# Shaping a nanobody against an ABM domain

The surface this nanobody covers is a helical stretch and a neighbouring strand, where charged side chains mingle with hydrophobic ones and exposed backbone offers hydrogen bonds. It belongs to an ABM domain-containing protein from an Alphaproteobacteria bacterium.

Target sequence: MKGVFAIIVKFTLKPGMADAFRPLILENAAASVRDEPTCRQFQVLNDEQSSEVIFLYEVYDDAAALEAHRETPHFKKFIETANEMIAEREIQRCTLMHS

Starting nanobody: QVQLVETGGGLVQAGGSLRLSCAASGRTFSLYTMAWFRQAPGTEREFVALINSGGRTEYADSVKGRFVISRDNDKNMAYLQMNSLKSEDTAIYYCGAEFYSNLRNGNNEKAYEYWGQGTQVTVSS

This is the structural model for those sequences.
């Protein structure tokens, strides 16, 4: 019996990249929920003290669904451009215990 | 799901050499940054080396000039060649992988999402 899978991501952007990054991550988030049957949630949060710190809360049916997300056209479109805007990334893999 | 398995650990005399291997399963190995970390008892996991998808390498100061990281994308393998080993190199060595290249914090374990179970390296005098 496997629980619902989630990740918490923190991006620290390169200086001055917030305005360019925002539309890319918002489109990826919208497409993920719209087009992936196994993506349950994709929340995008901006740190209240820094426009260059972005958190993601992503929820999937299981860990295999996250791997499938990374194969989608919308993720590949996002990473092609966004990778050069990101200075640091931290990731925590989680089991969703209550929603 | 990406799975990582380390091999090649063992007992070696100081001054000797050893090569660690990290076999990766799953898709798109060539896109990942691969890294080695190590942990001695009672310490935090310490960065050793990384190689990004484009072949750029980075090393901890303590291993520069002695260790060489490499990869073989056709075989889904990463390697750590360890030369001129010292007793201070004794640790469990872990292979890690992450999807984002060129991260400023690539020497931080929190950047890595996949880990192997580790292989023991013991350097005797």
């Amino acid at each position: 019996m496997k629980g619902v899978f989630a990740i918490i991501v923190k991006f620290t952007l390169k200086p001055g990249m917030a305005d360019a990054f925002r539309p890319l991550i918002l489109e990826n988030a919208a497409a993920s929920v719209r087009d992936e049957p196994t993506c349950r949630q994709f929340q995008v949060l901006n740190d209240e003290q820094s426009s260059e710190v972005i958190f993601l809360y992503e929820v999937y049916d299981d860990a295999a669904a996250l791997e499938a997300h990374r194969e989608t056209p919308h993720f590949k479109k996002f990473i092609e451009t966004a990778n050069e805007m990101i200075a640091e990334r931290e990731i925590q893999r989680c089991t969703l215990m209550h929603s | 799901q990406v799975q990582l398995v380390e091999t090649g650990g063992g007992l070696v005399q100081a001054g000797g050499s050893l090569r660690l291997s990290c076999a990766a399963s799953g898709r798109t190995f060539s896109l990942y940054t691969m890294a080695w970390f190590r942990q001695a008892p009672g310490t935090e996991r310490e960065f050793v080396a990384l190689i990004n998808s484009g072949g750029r390498t980075e090393y901890a100061d303590s291993v520069k000039g002695r260790f060489v990281i490499s990869r073989d994308n056709d075989k889904n393998m990463a390697y750590l060649q360890m030369n001129s080993l010292k007793s201070e190199d004794t640790a469990i060595y872990y292979c890690g992988a992450e999807f984002y290249s060129n991260l400023r914090n690539g020497n931080n374990e929190k950047a890595y999402e996949y880990w192997g179970q580790g292989t023991q390296v013991t350097v005797s005098s």

All structures and outcomes here are computed predictions, untested by experiment. Numbering is sequential along each chain, and each candidate is compared with the reference, the best design so far.

Initially the binder's CDR3 loop runs along target A87 to I91 and reaches across to the helical residues.

## Y to Q at position 100, N to W at position 105

What happens when CDR3 loses one aromatic side chain and gains another? The candidate ranks lower. Binder Y100 had nestled against target F11, I79, I86 and R89, while binder N105 hydrogen-bonded to the target backbone at R89. No reliable pose emerges, and either substitution could be responsible.

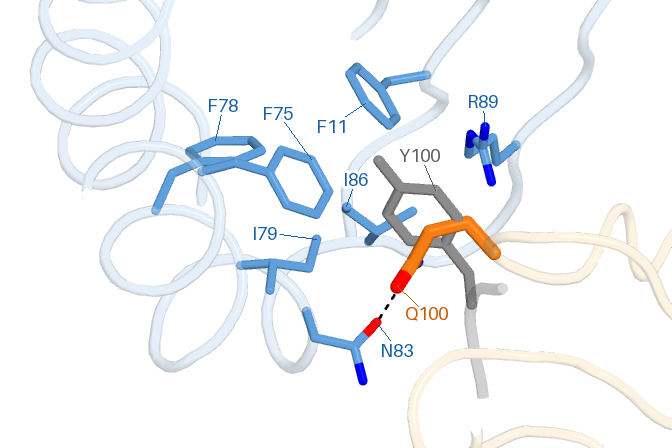
Y to Q at position 100, old side chain gray and new orange, with target residues including F11, I79 and I86 in blue. These views use one predicted model apiece and draw its polar contacts as dashes; only those that persist from model to model count as bonds in the text.

## L to D at position 103, E to Y at position 113

Can CDR3's negative charge be moved? Predicted binding is reduced, and the placement becomes uncertain. Binder E113 had formed salt bridges with target R70 and R89, which tyrosine cannot do. Binder L103 lay against target E88, which might repel an aspartate.

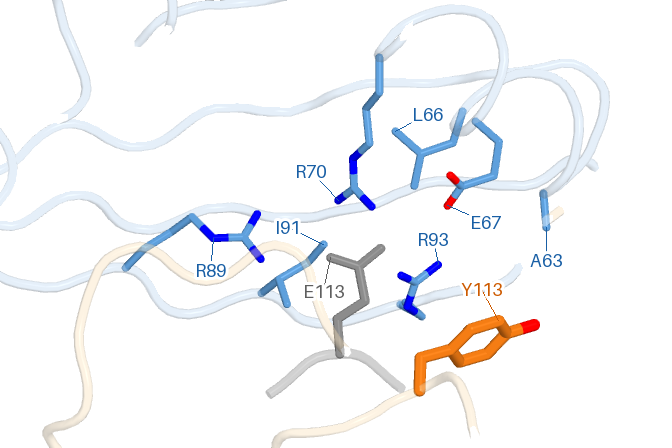
E to Y at position 113, near target E67, R70 and R89.

## Y to I at position 32

How does a smaller, nonpolar side chain fare in CDR1? It ranks higher and becomes the reference. Binder Y32 only grazed target E67, isoleucine makes no lasting contact, and binder F99 leaves target F75. These contacts do not explain the gain.

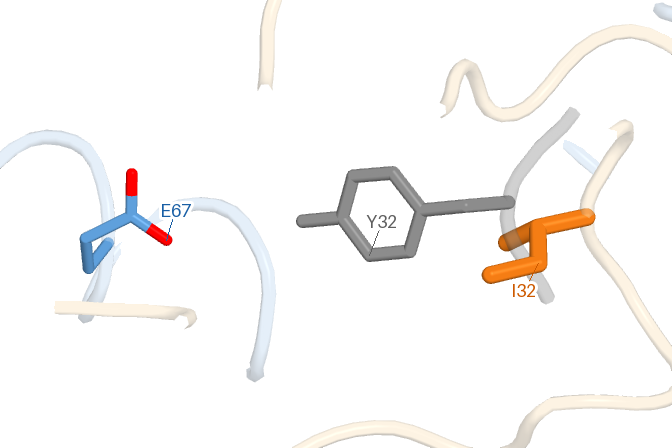
Y to I at position 32, with target E67.

## N to R at position 102, Y to F at position 112

Do lightly engaged CDR3 positions matter? This pair is predicted to be very harmful, leaving no dependable pose. Binder N102 merely brushed target E84 and A87, and binder Y112 target I91, so the old contacts offer little explanation.

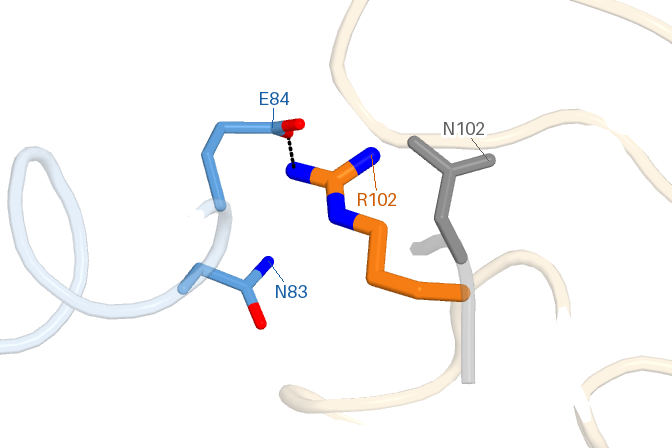
N to R at position 102, beside target N83 and E84.

## Y to W at position 100, A to G at position 111

What do a larger ring and a more flexible CDR3 backbone bring? The candidate ranks lower. Yet binder W100 keeps tyrosine's partners and adds target F78, A82 and N83, while binder G111 stays marginal. Glycine may loosen the loop, or the ring may fit awkwardly; extra contact guarantees nothing.

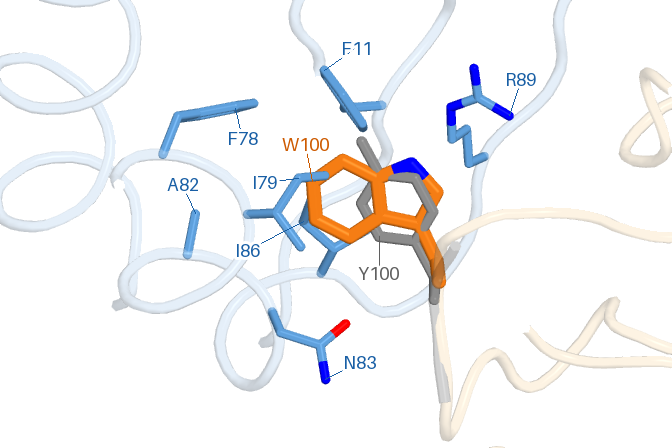
Y to W at position 100, among target F11, F78, I79 and I86.

## Y to H at position 112

Can histidine stand in for this CDR3 tyrosine? Predicted binding is reduced, with no trustworthy placement. Binder Y112 hardly reached target I91, so its role may lie in supporting the loop.

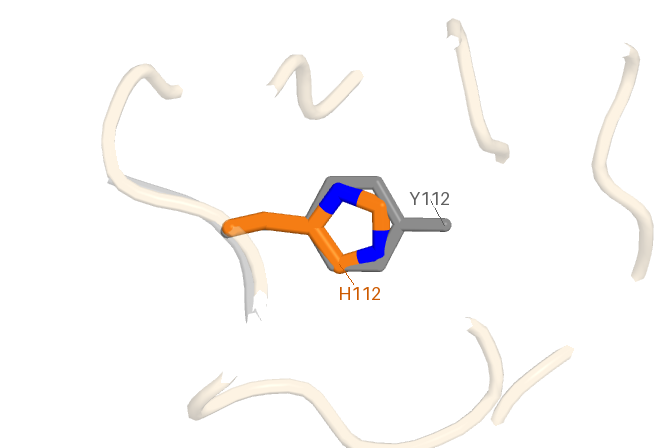
Y to H at position 112, with no target residue close enough to draw.

## Y to F at position 100, L to P at position 103, A to S at position 111

Suppose CDR3 loses one hydroxyl, gains another and takes a proline? It ranks far lower, its pose unresolved. Binder Y100 lay in the hydrophobic patch, and binder A111 skimmed target R89. Proline could distort the loop where binder L103 met target E88 and R89, but its effect is not isolated.

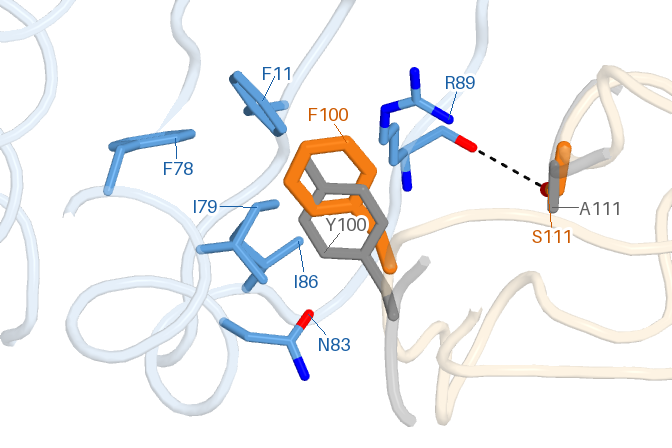
Y to F at position 100 and A to S at position 111, with target F11, I79 and R89.

## L to Y at position 103, R to A at position 104

What if one CDR3 residue grows while its neighbour shrinks? Predicted binding is improved, and both substitutions are kept. Binder Y103 retains leucine's partners, adds target I86 and A87, and hydrogen-bonds to target N83. Binder A104 gives up the salt bridge to target E88 but preserves the backbone bond to target A87, which needs no long side chain.

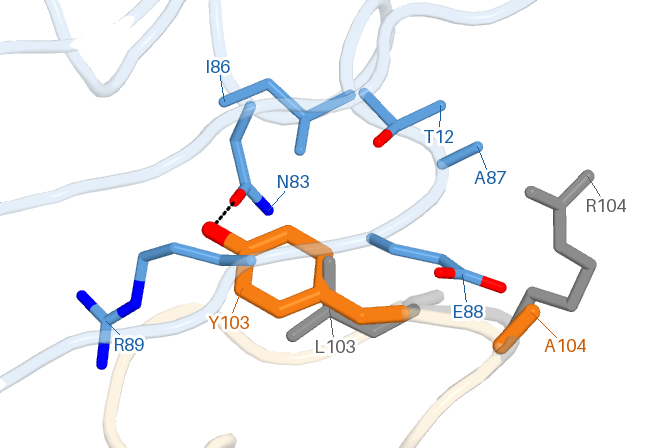
L to Y at position 103 and R to A at position 104, beside target N83 and I86 to R89.

## S to Y at position 53, E to S at position 98

How about adding a ring to CDR2 and removing an acid from CDR3? The candidate ranks far lower and cannot be placed with confidence. Binder S53 had no stable contact and binder E98 scarcely met target R89, leaving the drop unexplained.

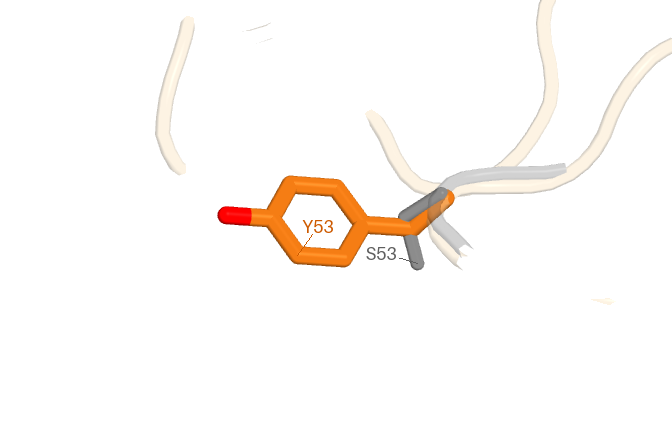
S to Y at position 53, overlaid on the reference pose, with no target residue nearby.

## T to K at position 28, Y to T at position 114

What follows from a CDR1 lysine and a smaller residue ending CDR3? Predicted binding is greatly reduced, and the pose is uncertain. Binder T28 had no regular partner, but binder Y114 hydrogen-bonded to target E67 and R70, probably beyond threonine's reach.

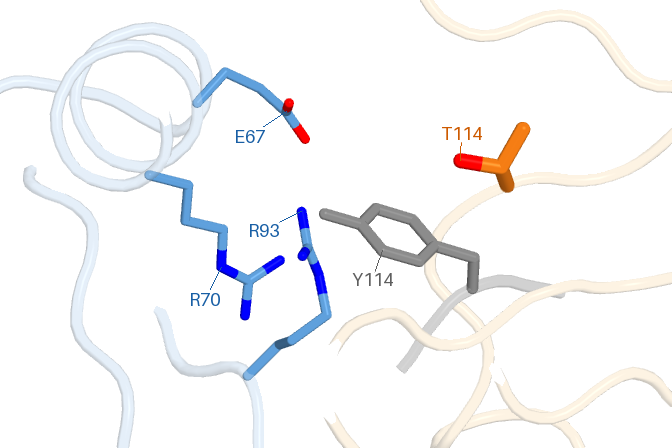
Y to T at position 114, with target E67, R70 and R93.

## I to Y at position 32, S to Y at position 53, E to S at position 98

And if the substitutions at 53 and 98 come with CDR1's original tyrosine? This candidate ranks higher, and all three carry forward. Binder Y32 hydrogen-bonds to target E67 and binder S98 to target R89, while binder Y53 grazes target N83. Binder F99 now rests against target R70 and F75, its backbone bonding to target R89.

Only position 32 separates this from the earlier pair, so a residue's value evidently depends on its company.

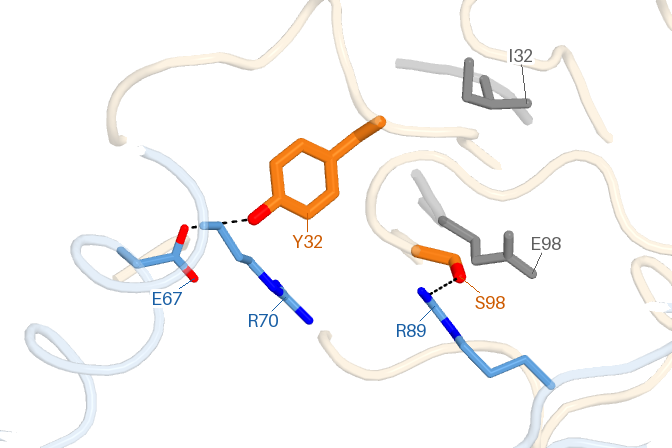
E to S at position 98 and I to Y at position 32, with target E67, R70 and R89.

## S to N at position 101

Does a longer polar side chain change anything here in CDR3? Predicted binding is essentially unchanged, and the reference stays. Both residues only skim target R89, and binder Y103's lost contact with target E88 appears harmless.

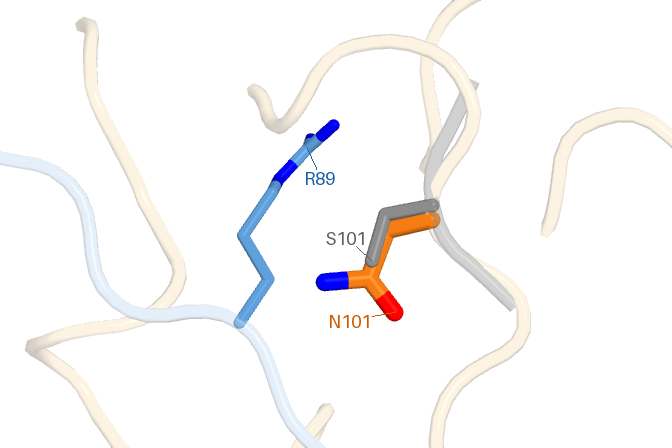
S to N at position 101, beside target R89.

## F to Y at position 99, Y to P at position 114

How does CDR3 take an added hydroxyl and a proline? The pair ranks far lower, without a credible pose. The hydroxyl might crowd target R70 and F75, and proline cannot reproduce binder Y114's hydrogen bonds to target E67 and R93.

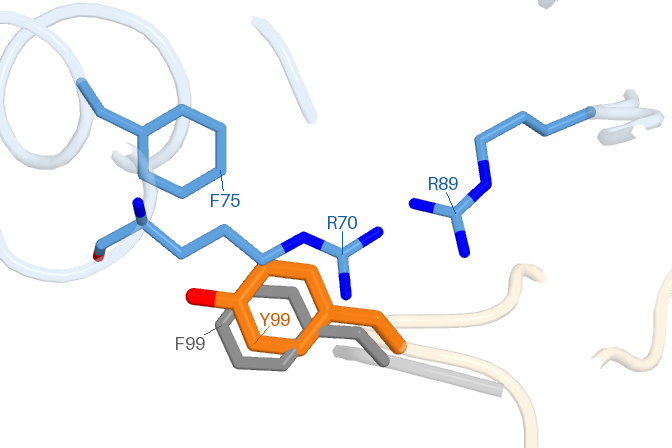
F to Y at position 99, overlaid on the reference pose, with target R70, F75 and R89.

## Y to L at position 103

What does restoring this CDR3 leucine alone do? It is predicted to be very harmful. Tyrosine hydrogen-bonded to target N83 and lay across target I86, E88 and R89; leucine keeps only E88. Binder Y32 also loses its bond to target E67. A broad ring with a polar tip seems well suited to bridging helix and strand.

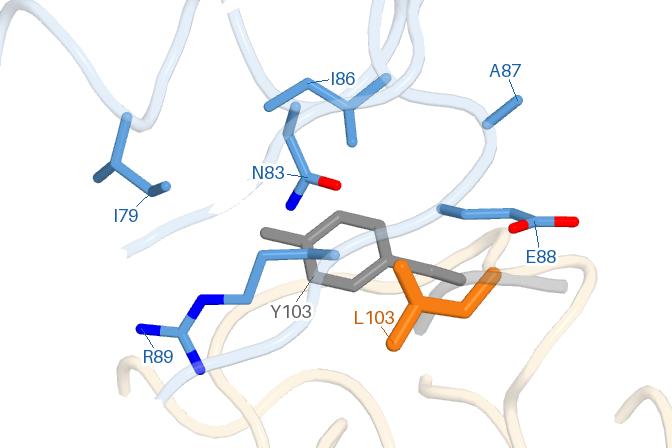
Y to L at position 103, with target N83, I86, E88 and R89.

## R to M at position 27, Y to K at position 100

What if CDR1 sheds a positive charge and CDR3 gains one? Predicted binding is improved, making this the reference. Binder M27 forfeits a salt bridge to target E71, and binder K100 loses packing against target I79 and N83 while keeping its backbone bond to N83.

Meanwhile, binder T28 and Y32 gain hydrogen bonds to target E71 and R70 respectively, and binder framework residue V2 meets target E67. This adjustment may explain the gain, though neither substitution earns the credit alone.

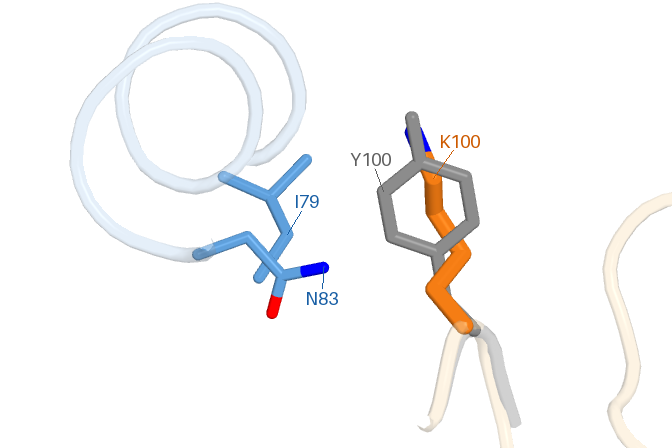
Y to K at position 100, near target I79 and N83.

## E to K at position 58, Y to P at position 103

Where does a CDR2 charge reversal with a CDR3 proline land? It ranks far lower, with no settled placement. Binder E58 had no persistent contact, whereas binder Y103 spanned target N83, I86 and R89. Losing that ring is the likelier cause, given the leucine result.

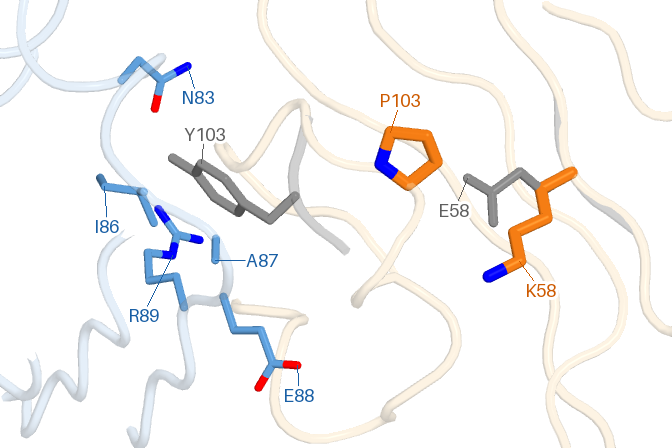
Y to P at position 103 and E to K at position 58, overlaid on the reference pose, with target N83, I86 and R89.

## S to R at position 98, N to D at position 105, Y to I at position 114

Can CDR3 accommodate two new charges and an isoleucine? Predicted binding is sharply reduced. Binder R98 replaces a hydrogen bond to target R89 with a potentially repulsive like charge, and binder I114 loses target E67. Binder D105 keeps asparagine's contacts, but backbone bonds from binder K100 and A104 disappear. Several losses may contribute.

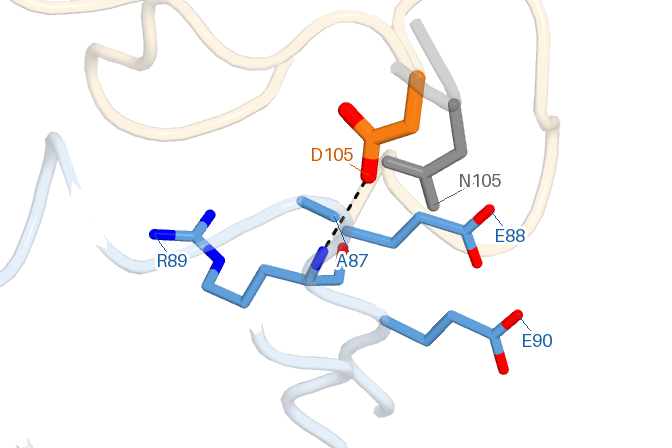
N to D at position 105, along target A87 to E90.

## T to R at position 28, Y to N at position 32, Y to F at position 114

What comes of replacing three hydroxyl-bearing residues facing the helix? The candidate ranks far lower, and its pose is unclear. Binder T28 had hydrogen-bonded to target E71, binder Y32 to target E67 and R70, and binder Y114 to target E67. Disrupting this network is a plausible cause, since asparagine is shorter than tyrosine and phenylalanine lacks its hydroxyl.

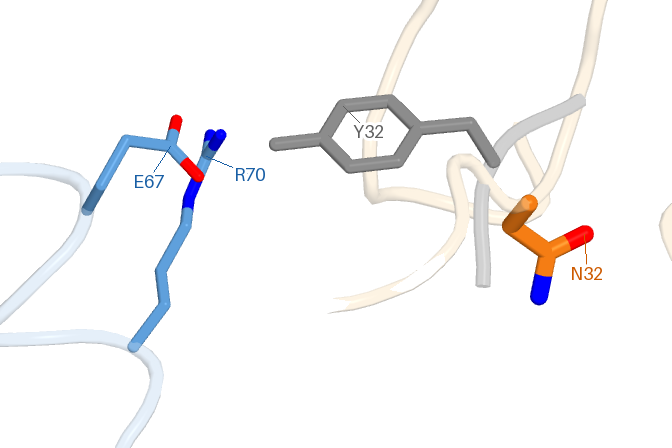
Y to N at position 32, overlaid on the reference pose, with target E67 and R70.

## What this target wants

The best design is the candidate that introduces M27 and K100, also carrying Y53, S98, Y103 and A104, with Y32 restored. It ranks far higher than the start, with a confidently predicted interface.

Final nanobody: QVQLVETGGGLVQAGGSLRLSCAASGMTFSLYTMAWFRQAPGTEREFVALINYGGRTEYADSVKGRFVISRDNDKNMAYLQMNSLKSEDTAIYYCGASFKSNYANGNNEKAYEYWGQGTQVTVSS

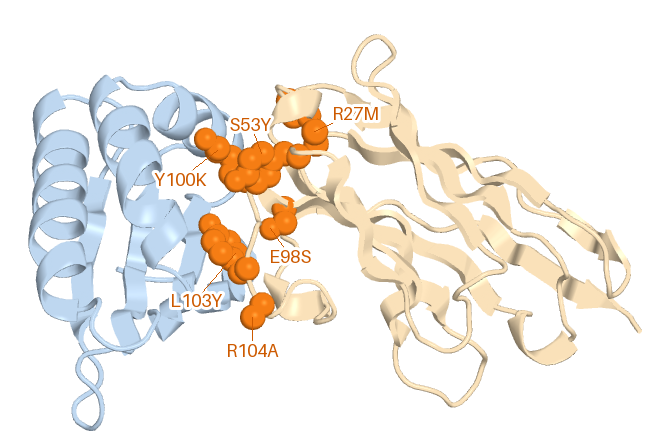
The final complex, target pale blue and binder pale orange, with side chains that differ from the start as orange spheres.

Along the strand, the predictions favor hydrogen bonds from binder A104, N105 and K110 to the target backbone at A87, R89 and I91. They favor tyrosine at binder position 103, reaching target N83, and an acid at 113, paired with target R70 and R89.

Toward the helix, they favor a nonpolar ring at binder position 99 against target F75, and hydroxyl-bearing binder T28, Y32 and Y114 around target E67, R70 and E71. Small, polar S98 and bulky Y53 suit the binder when accompanied by Y32.

They disfavor leucine at binder position 103 and histidine at 112. Less certainly, because these substitutions come in combinations, they argue against CDR3 prolines, replacing binder Y114, and a positive charge at binder position 98 beside target R89.